Reading a nanobody's grip on a DUF6883 domain, one mutation at a time

The target is a DUF6883 domain-containing protein from Cytophagales, and the binder is a nanobody. Residues in both are numbered sequentially along the chain shown.

Target: MTDGEQLSNCEKAHIADVKLYRYLLNHEHPEGKSKARFYERIGYTPDQAEQLRSDLIRLACSGSVRGVQANAQGRKYAVVGPINAPNGRTYHLLSVWAVEPPNDEPRLVTAYPS

Starting nanobody: EVQLVESGGGLVQPGGSLRLSCAASGFTFDNVRYSWVRQAPGKGLEWVSYILPIFNIINYADSVKGRFTISRDNSKNTLYLQMNSLRAEDTASYYCARQDIENDGEEVWGQGTLVTVSS

A model of the two together, with the target as the first chain:
């Protein structure tokens, strides 16, 4: 892999509502609530969900590809970079994006604090 | 169901070493992130290290880089954290976590193991 490489087709990156509202920001999700607590602590309350969407989509283009995995269904990309959170601080995230033909648009799979 | 059990914590002097283990049980695929996360007394959670096997990525927090090494033994389904050159500020409960990359990031956490670095 090449350090600093930009995610291909990143300008078409998107995040499903289910991923954003039911997983990343869902404080009642039994398996995901530690991520929701992290995002809320840095300023992404439920009222700020669309800001989180925008910041993660921006990360798809501004971040660097750190890993690629290919299989019969397509490719997954690990993209690492900073976000400027609503609490005024900068955090590094590792985000995972899937490109699954015939759809060439990256879809957010998950995003972790790095 | 996947369960994680940590072990290897204890009392150690500054400059010493410990190896933490995290035994995983249940059926697993390599589409997961394995992490060590710690919580010092009265503080929030701080990630320490993680491994993403499908991408061949290993990463460390700046505070532990060069001193700690994460590894995994696939034959034993066990994650390790080798901690060298320990300092008082490394005192914390250490948790391992497993996060499914594909299924909405399902998270499994262990109960934690206490590491105390003290003279």
């Amino acid at each position: 892999m090449t350090d600093g490489e930009q995610l291909s087709n990143c300008e078409k990156a998107h995040i499903a509502d289910v991923k954003l509202y039911r997983y990343l920001l869902n404080h009642e999700h039994p398996e995901g609530k530690s991520k929701a607590r992290f995002y809320e602590r840095i300023g992404y309350t439920p009222d700020q969900a669309e800001q989180l969407r925008s910041d993660l989509i921006r990360l798809a283009c501004s971040g660097s590809v750190r890993g690629v995995q290919a299989n019969a269904q397509g490719r997954k990309y690990a993209v690492v970079g900073p976000i400027n959170a609503p609490n005024g601080r900068t955090y590094h995230l590792l985000s995972v994006w899937a490109v699954e033909p015939p759809n060439d648009e990256p879809r957010l799979v998950t995003a972790y604090p790095s | 169901e996947v369960q994680l059990v940590e072990s290897g914590g204890g009392l150690v002097q500054p400059g010493g070493s410990l190896r933490l283990s995290c035994a995983a049980s249940g059926f697993t695929f390599d589409n997961v992130r394995y992490s060590w996360v710690r919580q010092a007394p009265g503080k929030g959670l701080e990630w320490v290290s993680y491994i993403l096997p499908i991408f061949n990525i290993i990463n460390y927090a700046d505070s532990v880089k060069g001193r700690f090494t994460i590894s995994r033994d696939n034959s034993k389904n066990t994650l390790y954290l080798q901690m060298n050159s320990l300092r008082a500020e490394d005192t914390a409960s250490y948790y391992c976590a497993r996060q499914d990359i594909e299924n909405d990031g399902e998270e499994v956490w262990g109960q934690g193991t206490l590491v105390t670095v003290s003279s």

Everything below, from the shapes of the complexes to the verdict on each mutation, is computed from predicted structures and their interfaces; nothing has been measured in a laboratory.

Trial 1 makes two mutations in CDR3 of the starting nanobody, Ile101Asn and Asp104Tyr. What happens when a greasy side chain becomes a polar one and, three residues on, an acid becomes a large aromatic?

Result: The double mutant is a poorer predicted binder, so the starting design remains the current lead. Neither the start nor the variant settles into a placement on the target that can be trusted, so there are no dependable contacts to explain the drop. Nor can the two mutations be told apart, since they are made together.

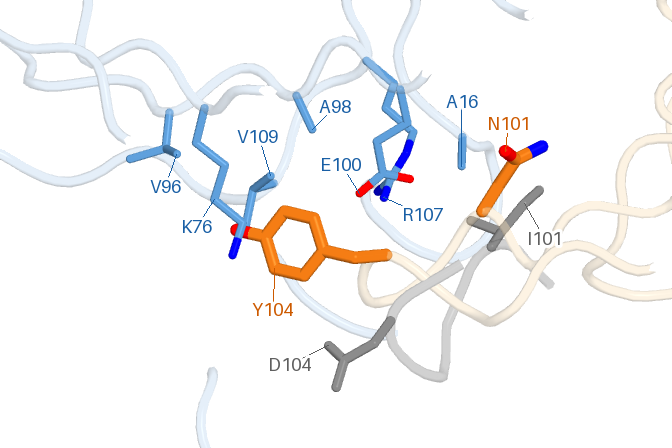
Close-up of Ile101Asn and Asp104Tyr, with old side chains in gray, new ones in orange and the target's Ala16, Lys76, Val96, Ala98, Glu100, Arg107 and Val109 in blue; the old binder is laid onto the new pose. Each close-up shows one of several predicted models, with close polar atoms joined by dashes; the text counts only contacts that most of the models share.

Trial 2 stays in CDR3 and tests Gln99Arg. Does a long, positively charged side chain do better here than a neutral, polar one?

Result: Predicted binding is weaker, and the current lead is unchanged. The modelled placement is again too uncertain to say what either side chain touches. One possible reason is charge: the target has lysines on its surface, and an arginine landing near them would be repelled.

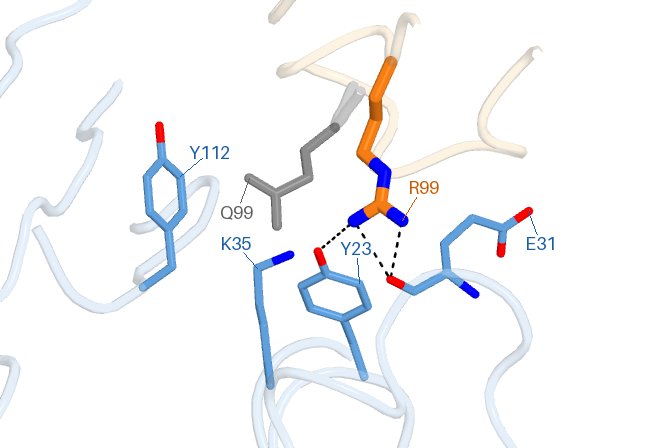
Close-up of Gln99Arg, with the target's Tyr23, Glu31, Lys35 and Tyr112.

Trial 3 moves to CDR1, with Arg33Met. What does the interface make of swapping a charged side chain for a flexible, uncharged one?

Result: Predicted binding is far stronger, and the Met33 design becomes the current lead. The model now commits to one way of docking, in which Met33 rests against the target's Tyr112. Because the earlier placement of Arg33 is unreliable, there is no fair before-and-after comparison, and the contacts alone don't explain so large a gain.

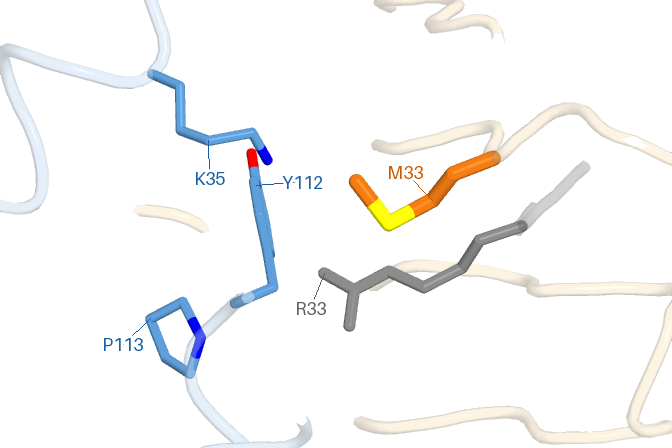
Close-up of Arg33Met, with the target's Lys35, Tyr112 and Pro113.

Trial 4 applies two mutations to the current lead: Ile57Phe in CDR2 and Gln99Ile in CDR3. Is there room for a bigger aromatic at one site and a greasy side chain at the other?

Result: The pair makes a poorer predicted binder, and the current lead stands. Ile57 sits against the target's Leu94, and Phe57 keeps that contact while adding Arg66. Gln99 hydrogen-bonds to the target's Tyr23 and Lys35; Ile99 cannot, and lies against Thr110 and Tyr112 instead. The binder's Tyr50 also loses its hydrogen bond to the backbone of the target's Pro113. Lost polar contacts may well account for the drop, though the trial cannot say which mutation is to blame.

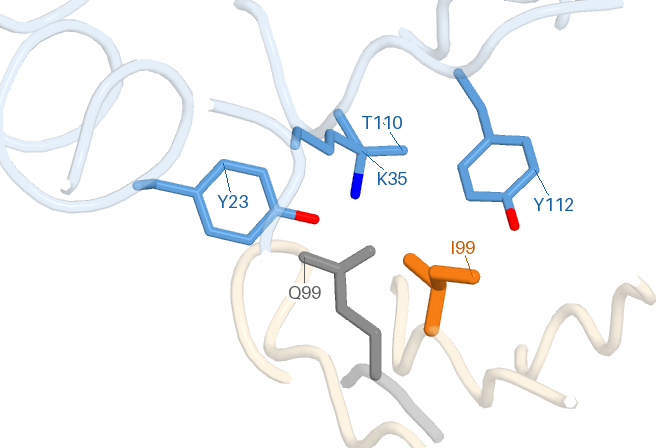
Close-up of Gln99Ile, with the target's Tyr23, Lys35, Thr110 and Tyr112.

Trial 5 tests Gly105Asp, also in CDR3. Does the position with no side chain benefit from gaining a negatively charged one?

Result: Predicted binding is essentially unchanged, and the mutation is not carried forward. Gly105 has only a faint contact with the target's Tyr23, and so does Asp105. A side chain that meets so little of the target has little chance to help or hurt, which is probably the whole story.

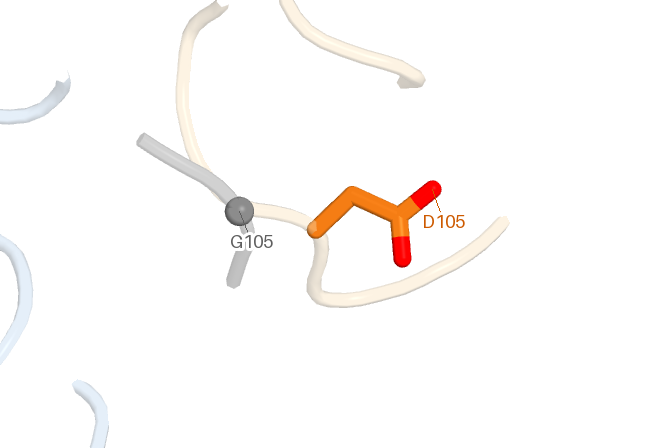
Close-up of Gly105Asp, where no target residue is close enough to be drawn.

Trial 6 looks next door, at Asp104Pro. What if the acid in this part of CDR3 gives way to a compact, nonpolar ring?

Result: This is a better predicted binder, and Pro104 joins Met33 in the current lead. Asp104 forms a salt bridge with the target's Lys19, and that is given up. In exchange, Pro104 packs against Tyr23. Nearby, the binder's Leu52 now meets Leu94, Ile101 meets Lys76, and the backbone of Glu102 hydrogen-bonds to Lys19. There are losses too: Gln99 no longer packs on Tyr23, nor Trp109 on Ser34. A likely reason for the gain is that a nonpolar ring suits an aromatic neighbor better than a charged group does.

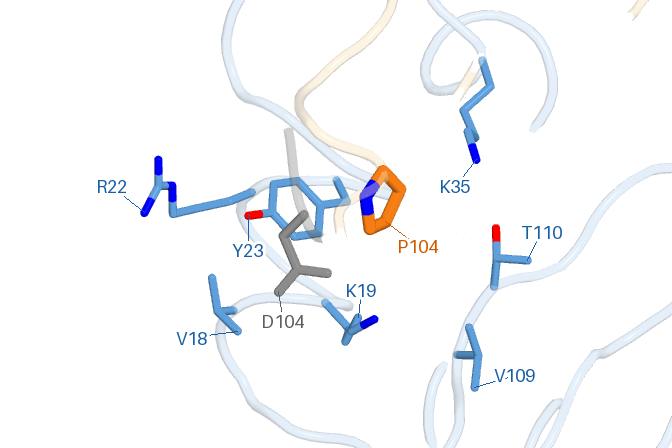
Close-up of Asp104Pro, with the target's Val18, Lys19, Arg22, Tyr23, Lys35, Val109 and Thr110.

Trial 7 returns to CDR3 position 99 with Gln99Glu. The two side chains are almost the same size, so what does adding a negative charge do?

Result: Predicted binding is weaker, and Gln99 stays. In the current lead, Gln99 hydrogen-bonds to the target's Lys35 and Tyr112. Glu99 turns the first of these into a salt bridge and gains a hydrogen bond to Tyr23, but loses the one to Tyr112. On paper that looks like a fair trade, so the contacts don't really explain the decline.

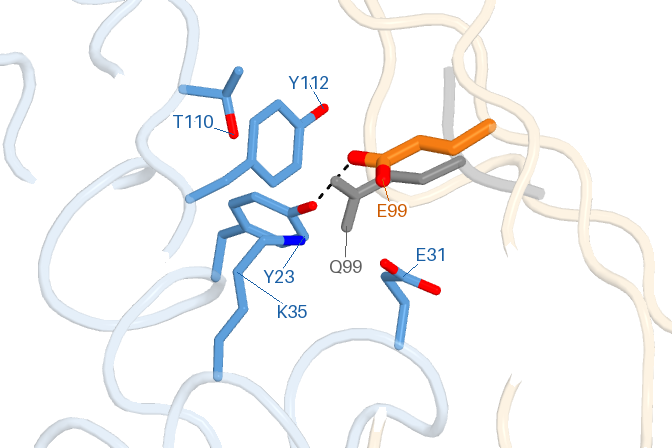
Close-up of Gln99Glu, with the target's Tyr23, Glu31, Lys35, Thr110 and Tyr112.

Trial 8 pairs Met33Arg in CDR1 with Glu102Asp in CDR3. Can the lead take back its original arginine while its acid at 102 is shortened by one carbon?

Result: The pair is a far poorer predicted binder, and the lead is kept. Before the change, Met33 packs on the target's Tyr112, while Glu102 is busy: it forms salt bridges with Lys76 and Arg107, packs on Lys76 and hydrogen-bonds to Lys19 through its backbone, despite lying near the like-charged Glu100. Afterward the model no longer docks the nanobody convincingly. The shorter acid may not reach both positive partners, but with two mutations at once that remains a suspicion.

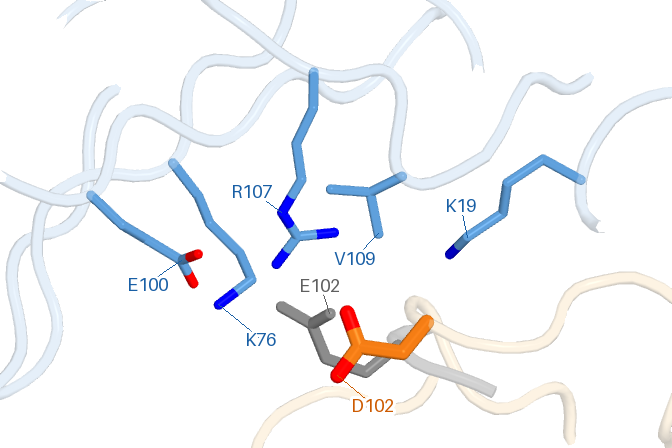
Close-up of Glu102Asp, with the target's Lys19, Lys76, Glu100, Arg107 and Val109; the variant is laid onto the earlier design's pose.

Trial 9 repeats Gly105Asp, now beside Pro104 rather than Asp104. Does the new neighbor change the answer?

Result: There is again no real difference in predicted binding, and Gly105 is retained. This time the contacts do change, from a faint touch on the target's Tyr23 to a salt bridge between Asp105 and Arg22. Perhaps that bridge is exposed to water, where opposite charges gain little from pairing.

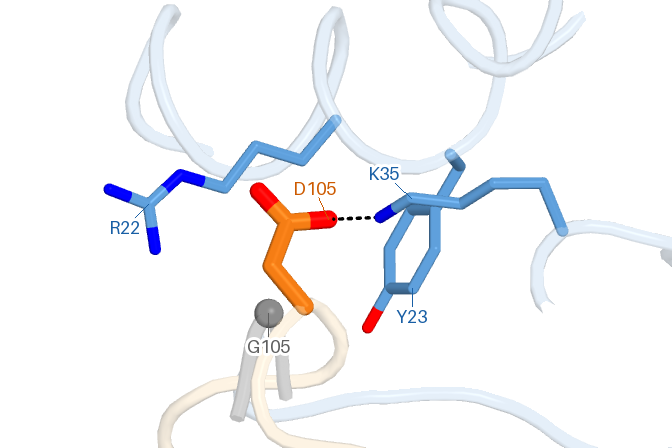
Close-up of Gly105Asp, with the target's Arg22, Tyr23 and Lys35.

Trial 10 combines two CDR3 mutations, Ile101Thr and Pro104Ala. How much do the bulk of the isoleucine and the ring of the proline matter?

Result: The double mutant is a poorer predicted binder, and the current lead is unchanged. Ile101 packs on the target's Lys76; Thr101 instead makes a backbone hydrogen bond to Lys19, which Glu102 gives up. Ala104 still reaches Tyr23 and adds Val18. Elsewhere, the binder's Trp47 gains contact with Tyr112, while Leu52 leaves Leu94 and Glu102 no longer packs on Lys76. Both new side chains are smaller, so lost nonpolar surface is a plausible cause, but the two effects cannot be separated.

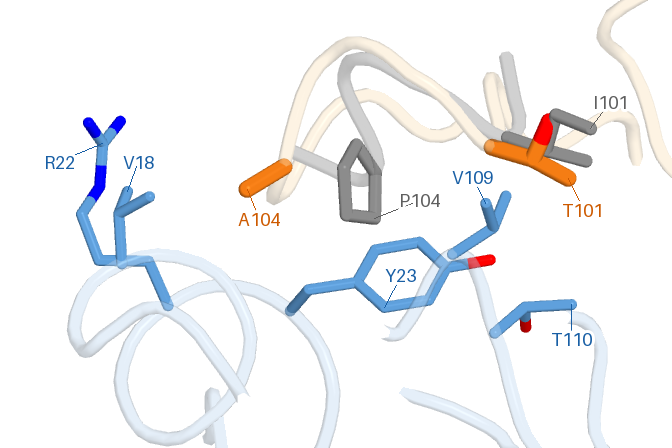
Close-up of Ile101Thr and Pro104Ala, with the target's Val18, Arg22, Tyr23, Val109 and Thr110; the old binder is laid onto the new pose.

Trial 11 tests Glu102Asp again, this time with Met33Ile in CDR1. Does the shorter acid fare differently when position 33 stays greasy?

Result: Predicted binding is far weaker, and the lead keeps both of its residues. Ile33 still packs on the target's Tyr112, much as Met33 does. Asp102 holds its salt bridge with Lys76 but loses the one with Arg107, along with the backbone hydrogen bond to Lys19. Gln99 picks up a hydrogen bond to Tyr23, which does not make up the difference. The shorter reach of aspartate fits the lost salt bridge, though Met33Ile may share the blame.

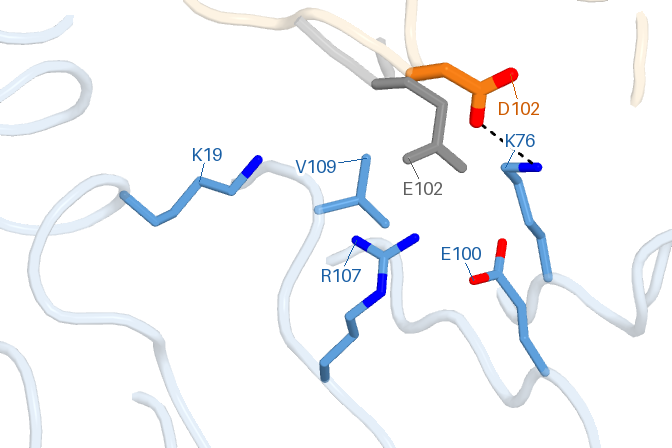
Close-up of Glu102Asp, with the target's Lys19, Lys76, Glu100, Arg107 and Val109.

Trial 12 turns to CDR2 with Phe55Leu. Is a smaller greasy side chain enough here, or does the aromatic ring matter?

Result: Leu55 gives a far poorer predicted binder, and Phe55 stays. The phenylalanine lies across a broad patch of the target: Gly67, Val68, Gln69, Lys76, Tyr77, Ala78 and Val96. Leucine keeps only Val68, Gln69 and Val96. Two neighboring contacts go as well, Leu52 with Leu94 and Glu102's packing on Lys76. Size is the likely reason, since leucine is too small to cover the same surface.

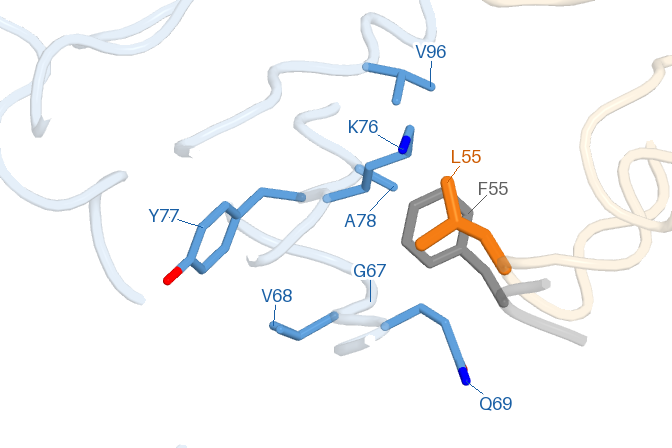
Close-up of Phe55Leu, with the target's Gly67, Val68, Gln69, Lys76, Tyr77, Ala78 and Val96.

Trial 13 tests Pro104Ser alone. What does CDR3 lose or gain when the ring becomes a small, polar side chain?

Result: Predicted binding is weaker, and Pro104 remains. Its packing on the target's Tyr23 disappears, and Ser104 finds no lasting partner. Trp47 gains contact with Tyr112, but Leu52 leaves Leu94, Ile101 leaves Lys76, and Glu102 loses its backbone hydrogen bond to Lys19. Serine is probably too small and too polar to replace the proline against an aromatic ring.

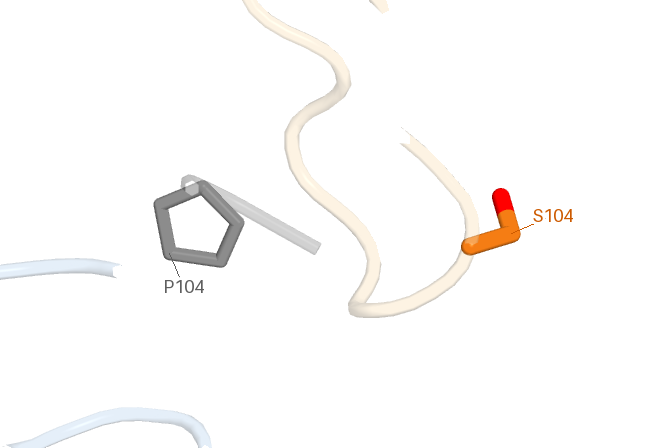
Close-up of Pro104Ser, with the old binder laid onto the new pose and no target residue close enough to be drawn.

Trial 14 makes Met33Arg in CDR1 together with Ile54Leu in CDR2. How does the original arginine behave beside a subtly reshaped greasy side chain?

Result: The pair is a better predicted binder, and the current lead now carries Arg33, Leu54 and Pro104. Arg33 packs on the target's Tyr112, as Met33 does, even though it sits near the like-charged Lys35. Leu54 keeps Ile54's contact with Gln69 and adds Lys76. Glu102 moves its packing from Lys76 to Val109 and is no longer close to Glu100. Easing that repulsion may help, but the gain belongs to the pair.

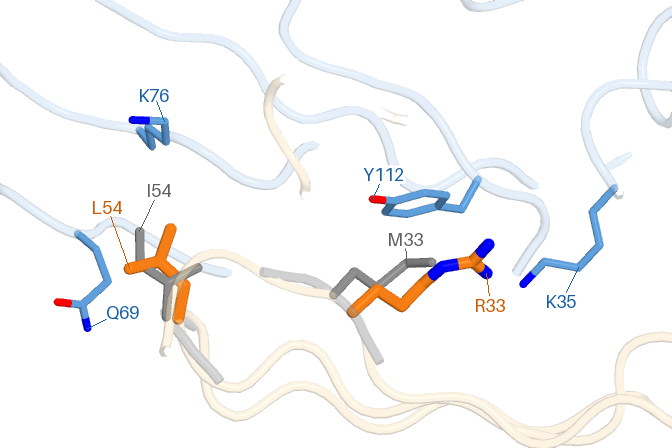
Close-up of Met33Arg and Ile54Leu, with the target's Lys35, Gln69, Lys76 and Tyr112.

Trial 15 puts methionine back with Arg33Met, leaving Leu54 in place. Is the arginine pulling its weight in the new lead?

Result: Predicted binding is weaker, so Arg33 stays. With Leu54 present, then, arginine is favored over methionine, the reverse of the preference in the starting design. Both pack on the target's Tyr112. With Met33, Pro104 gains a contact with Lys19, but Glu102 is again close to Glu100 and Ile57 loses Arg66. The renewed repulsion between the two acids may contribute.

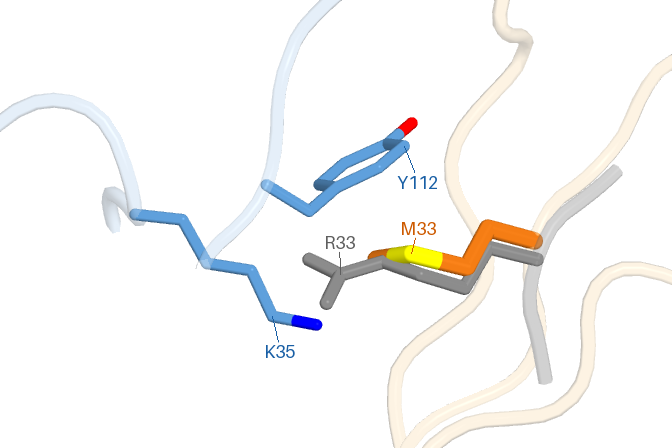
Close-up of Arg33Met, with the target's Lys35 and Tyr112.

Trial 16 tries an aromatic at the same CDR1 position, Arg33Tyr. Would a ring suit the tyrosine opposite?

Result: This is a far poorer predicted binder, and the lead does not change. Tyr33 does pack on the target's Tyr112 and avoids the like charge near Lys35. Gln99 even gains a hydrogen bond to Lys35, and Glu102 packs on Lys76. Against that, Leu52 loses Leu94 and Ile57 loses Arg66. The rigid, bulky ring may disturb its CDR2 neighbors; touching Tyr112 is clearly not enough by itself.

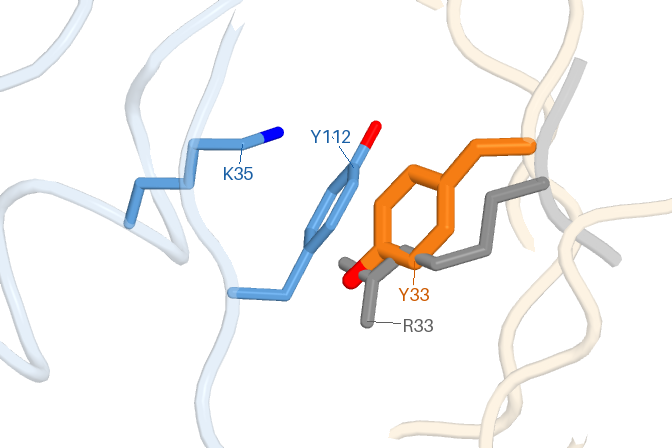
Close-up of Arg33Tyr, with the target's Lys35 and Tyr112.

Trial 17 goes back to CDR3 with Pro104His. Can a larger, more polar ring take over from proline?

Result: Predicted binding is far weaker, and Pro104 is kept. Proline's packing on the target's Tyr23 has no counterpart to compare, because the model loses its confidence in how the nanobody docks at all. Histidine's extra size and polarity may be what this spot does not accept.

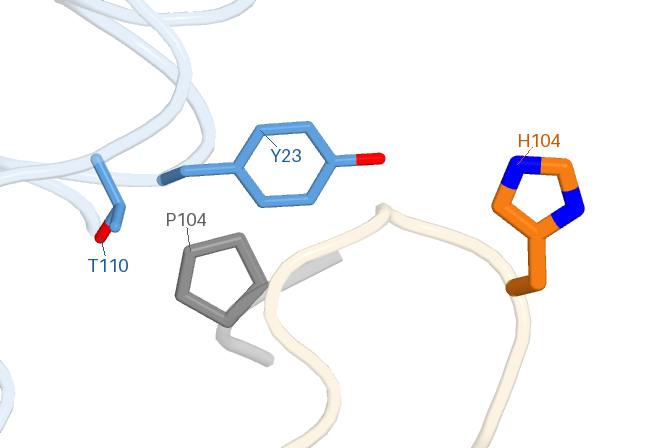
Close-up of Pro104His, with the target's Tyr23 and Thr110; the variant is laid onto the earlier design's pose.

Trial 18 tests Tyr50Phe in CDR2, a mutation that removes a single hydroxyl group. How much can one oxygen matter?

Result: A great deal, by this prediction: Phe50 makes a far poorer binder, and Tyr50 stays. Tyr50 packs on the target's Tyr112 and its side chain hydrogen-bonds to the backbone of Pro113. Phe50 cannot make that hydrogen bond, and it also loses Tyr112, keeping only a slight contact with Pro113. The missing hydroxyl is the likely cause.

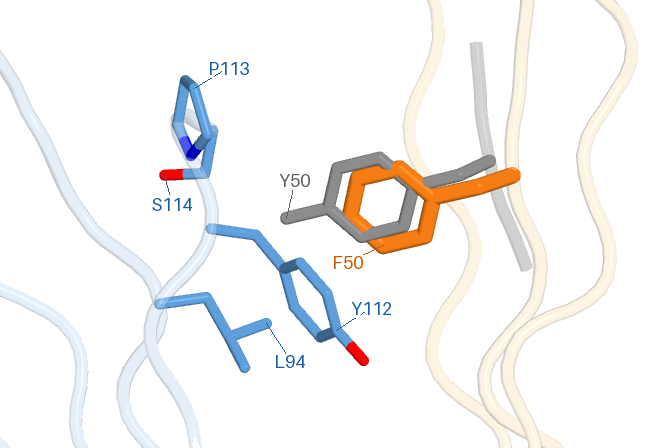
Close-up of Tyr50Phe, with the target's Leu94, Tyr112, Pro113 and Ser114.

The best design overall is therefore the lead from trial 14, which differs from the start by Ile54Leu and Asp104Pro, with Arg33 back in its original place. It is predicted to bind far better than the start, with moderate confidence in the modelled interface.

Final nanobody: EVQLVESGGGLVQPGGSLRLSCAASGFTFDNVRYSWVRQAPGKGLEWVSYILPLFNIINYADSVKGRFTISRDNSKNTLYLQMNSLRAEDTASYYCARQDIENPGEEVWGQGTLVTVSS

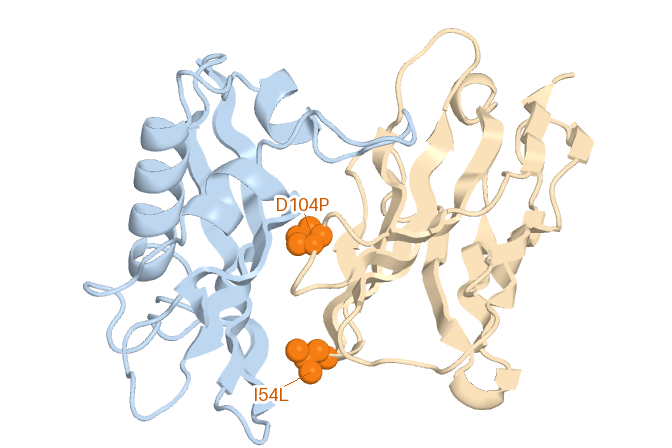
The whole final complex, with the target in pale blue, the binder in pale orange and the side chains that differ from the start as orange spheres.

What does this target want from a binder? The predictions favor a large aromatic at position 55, where Phe55 covers the patch from Gly67 to Val96 and leucine falls well short. They favor tyrosine at 50, which pairs a ring for Tyr112 with a hydroxyl for the backbone of Pro113. Around these, Leu52 and Ile57 supply greasy contact with Leu94, and Leu54 reaches Gln69 and Lys76, though its own contribution was never isolated.

In CDR3, the predictions favor a compact, nonpolar proline at 104, against Tyr23. Serine and histidine both do worse alone, and alanine does worse alongside a second mutation. Glutamate at 102 faces Lys76 and Arg107; both pairs containing aspartate fall far behind, which hints that length matters without proving it. At 99, glutamine outlasts arginine and glutamate, and also isoleucine, which was tried only in a pair. Position 105 appears indifferent to an added acid.

Position 33 depends on its surroundings: methionine is favored in the starting design, arginine once Leu54 and Pro104 are present, and tyrosine is strongly disfavored there. The things to avoid, then, are trimming Phe55, removing the hydroxyl of Tyr50, and putting polar groups in place of Pro104. A new salt bridge is no guarantee either, since those gained at 99 and 105 bring no predicted improvement.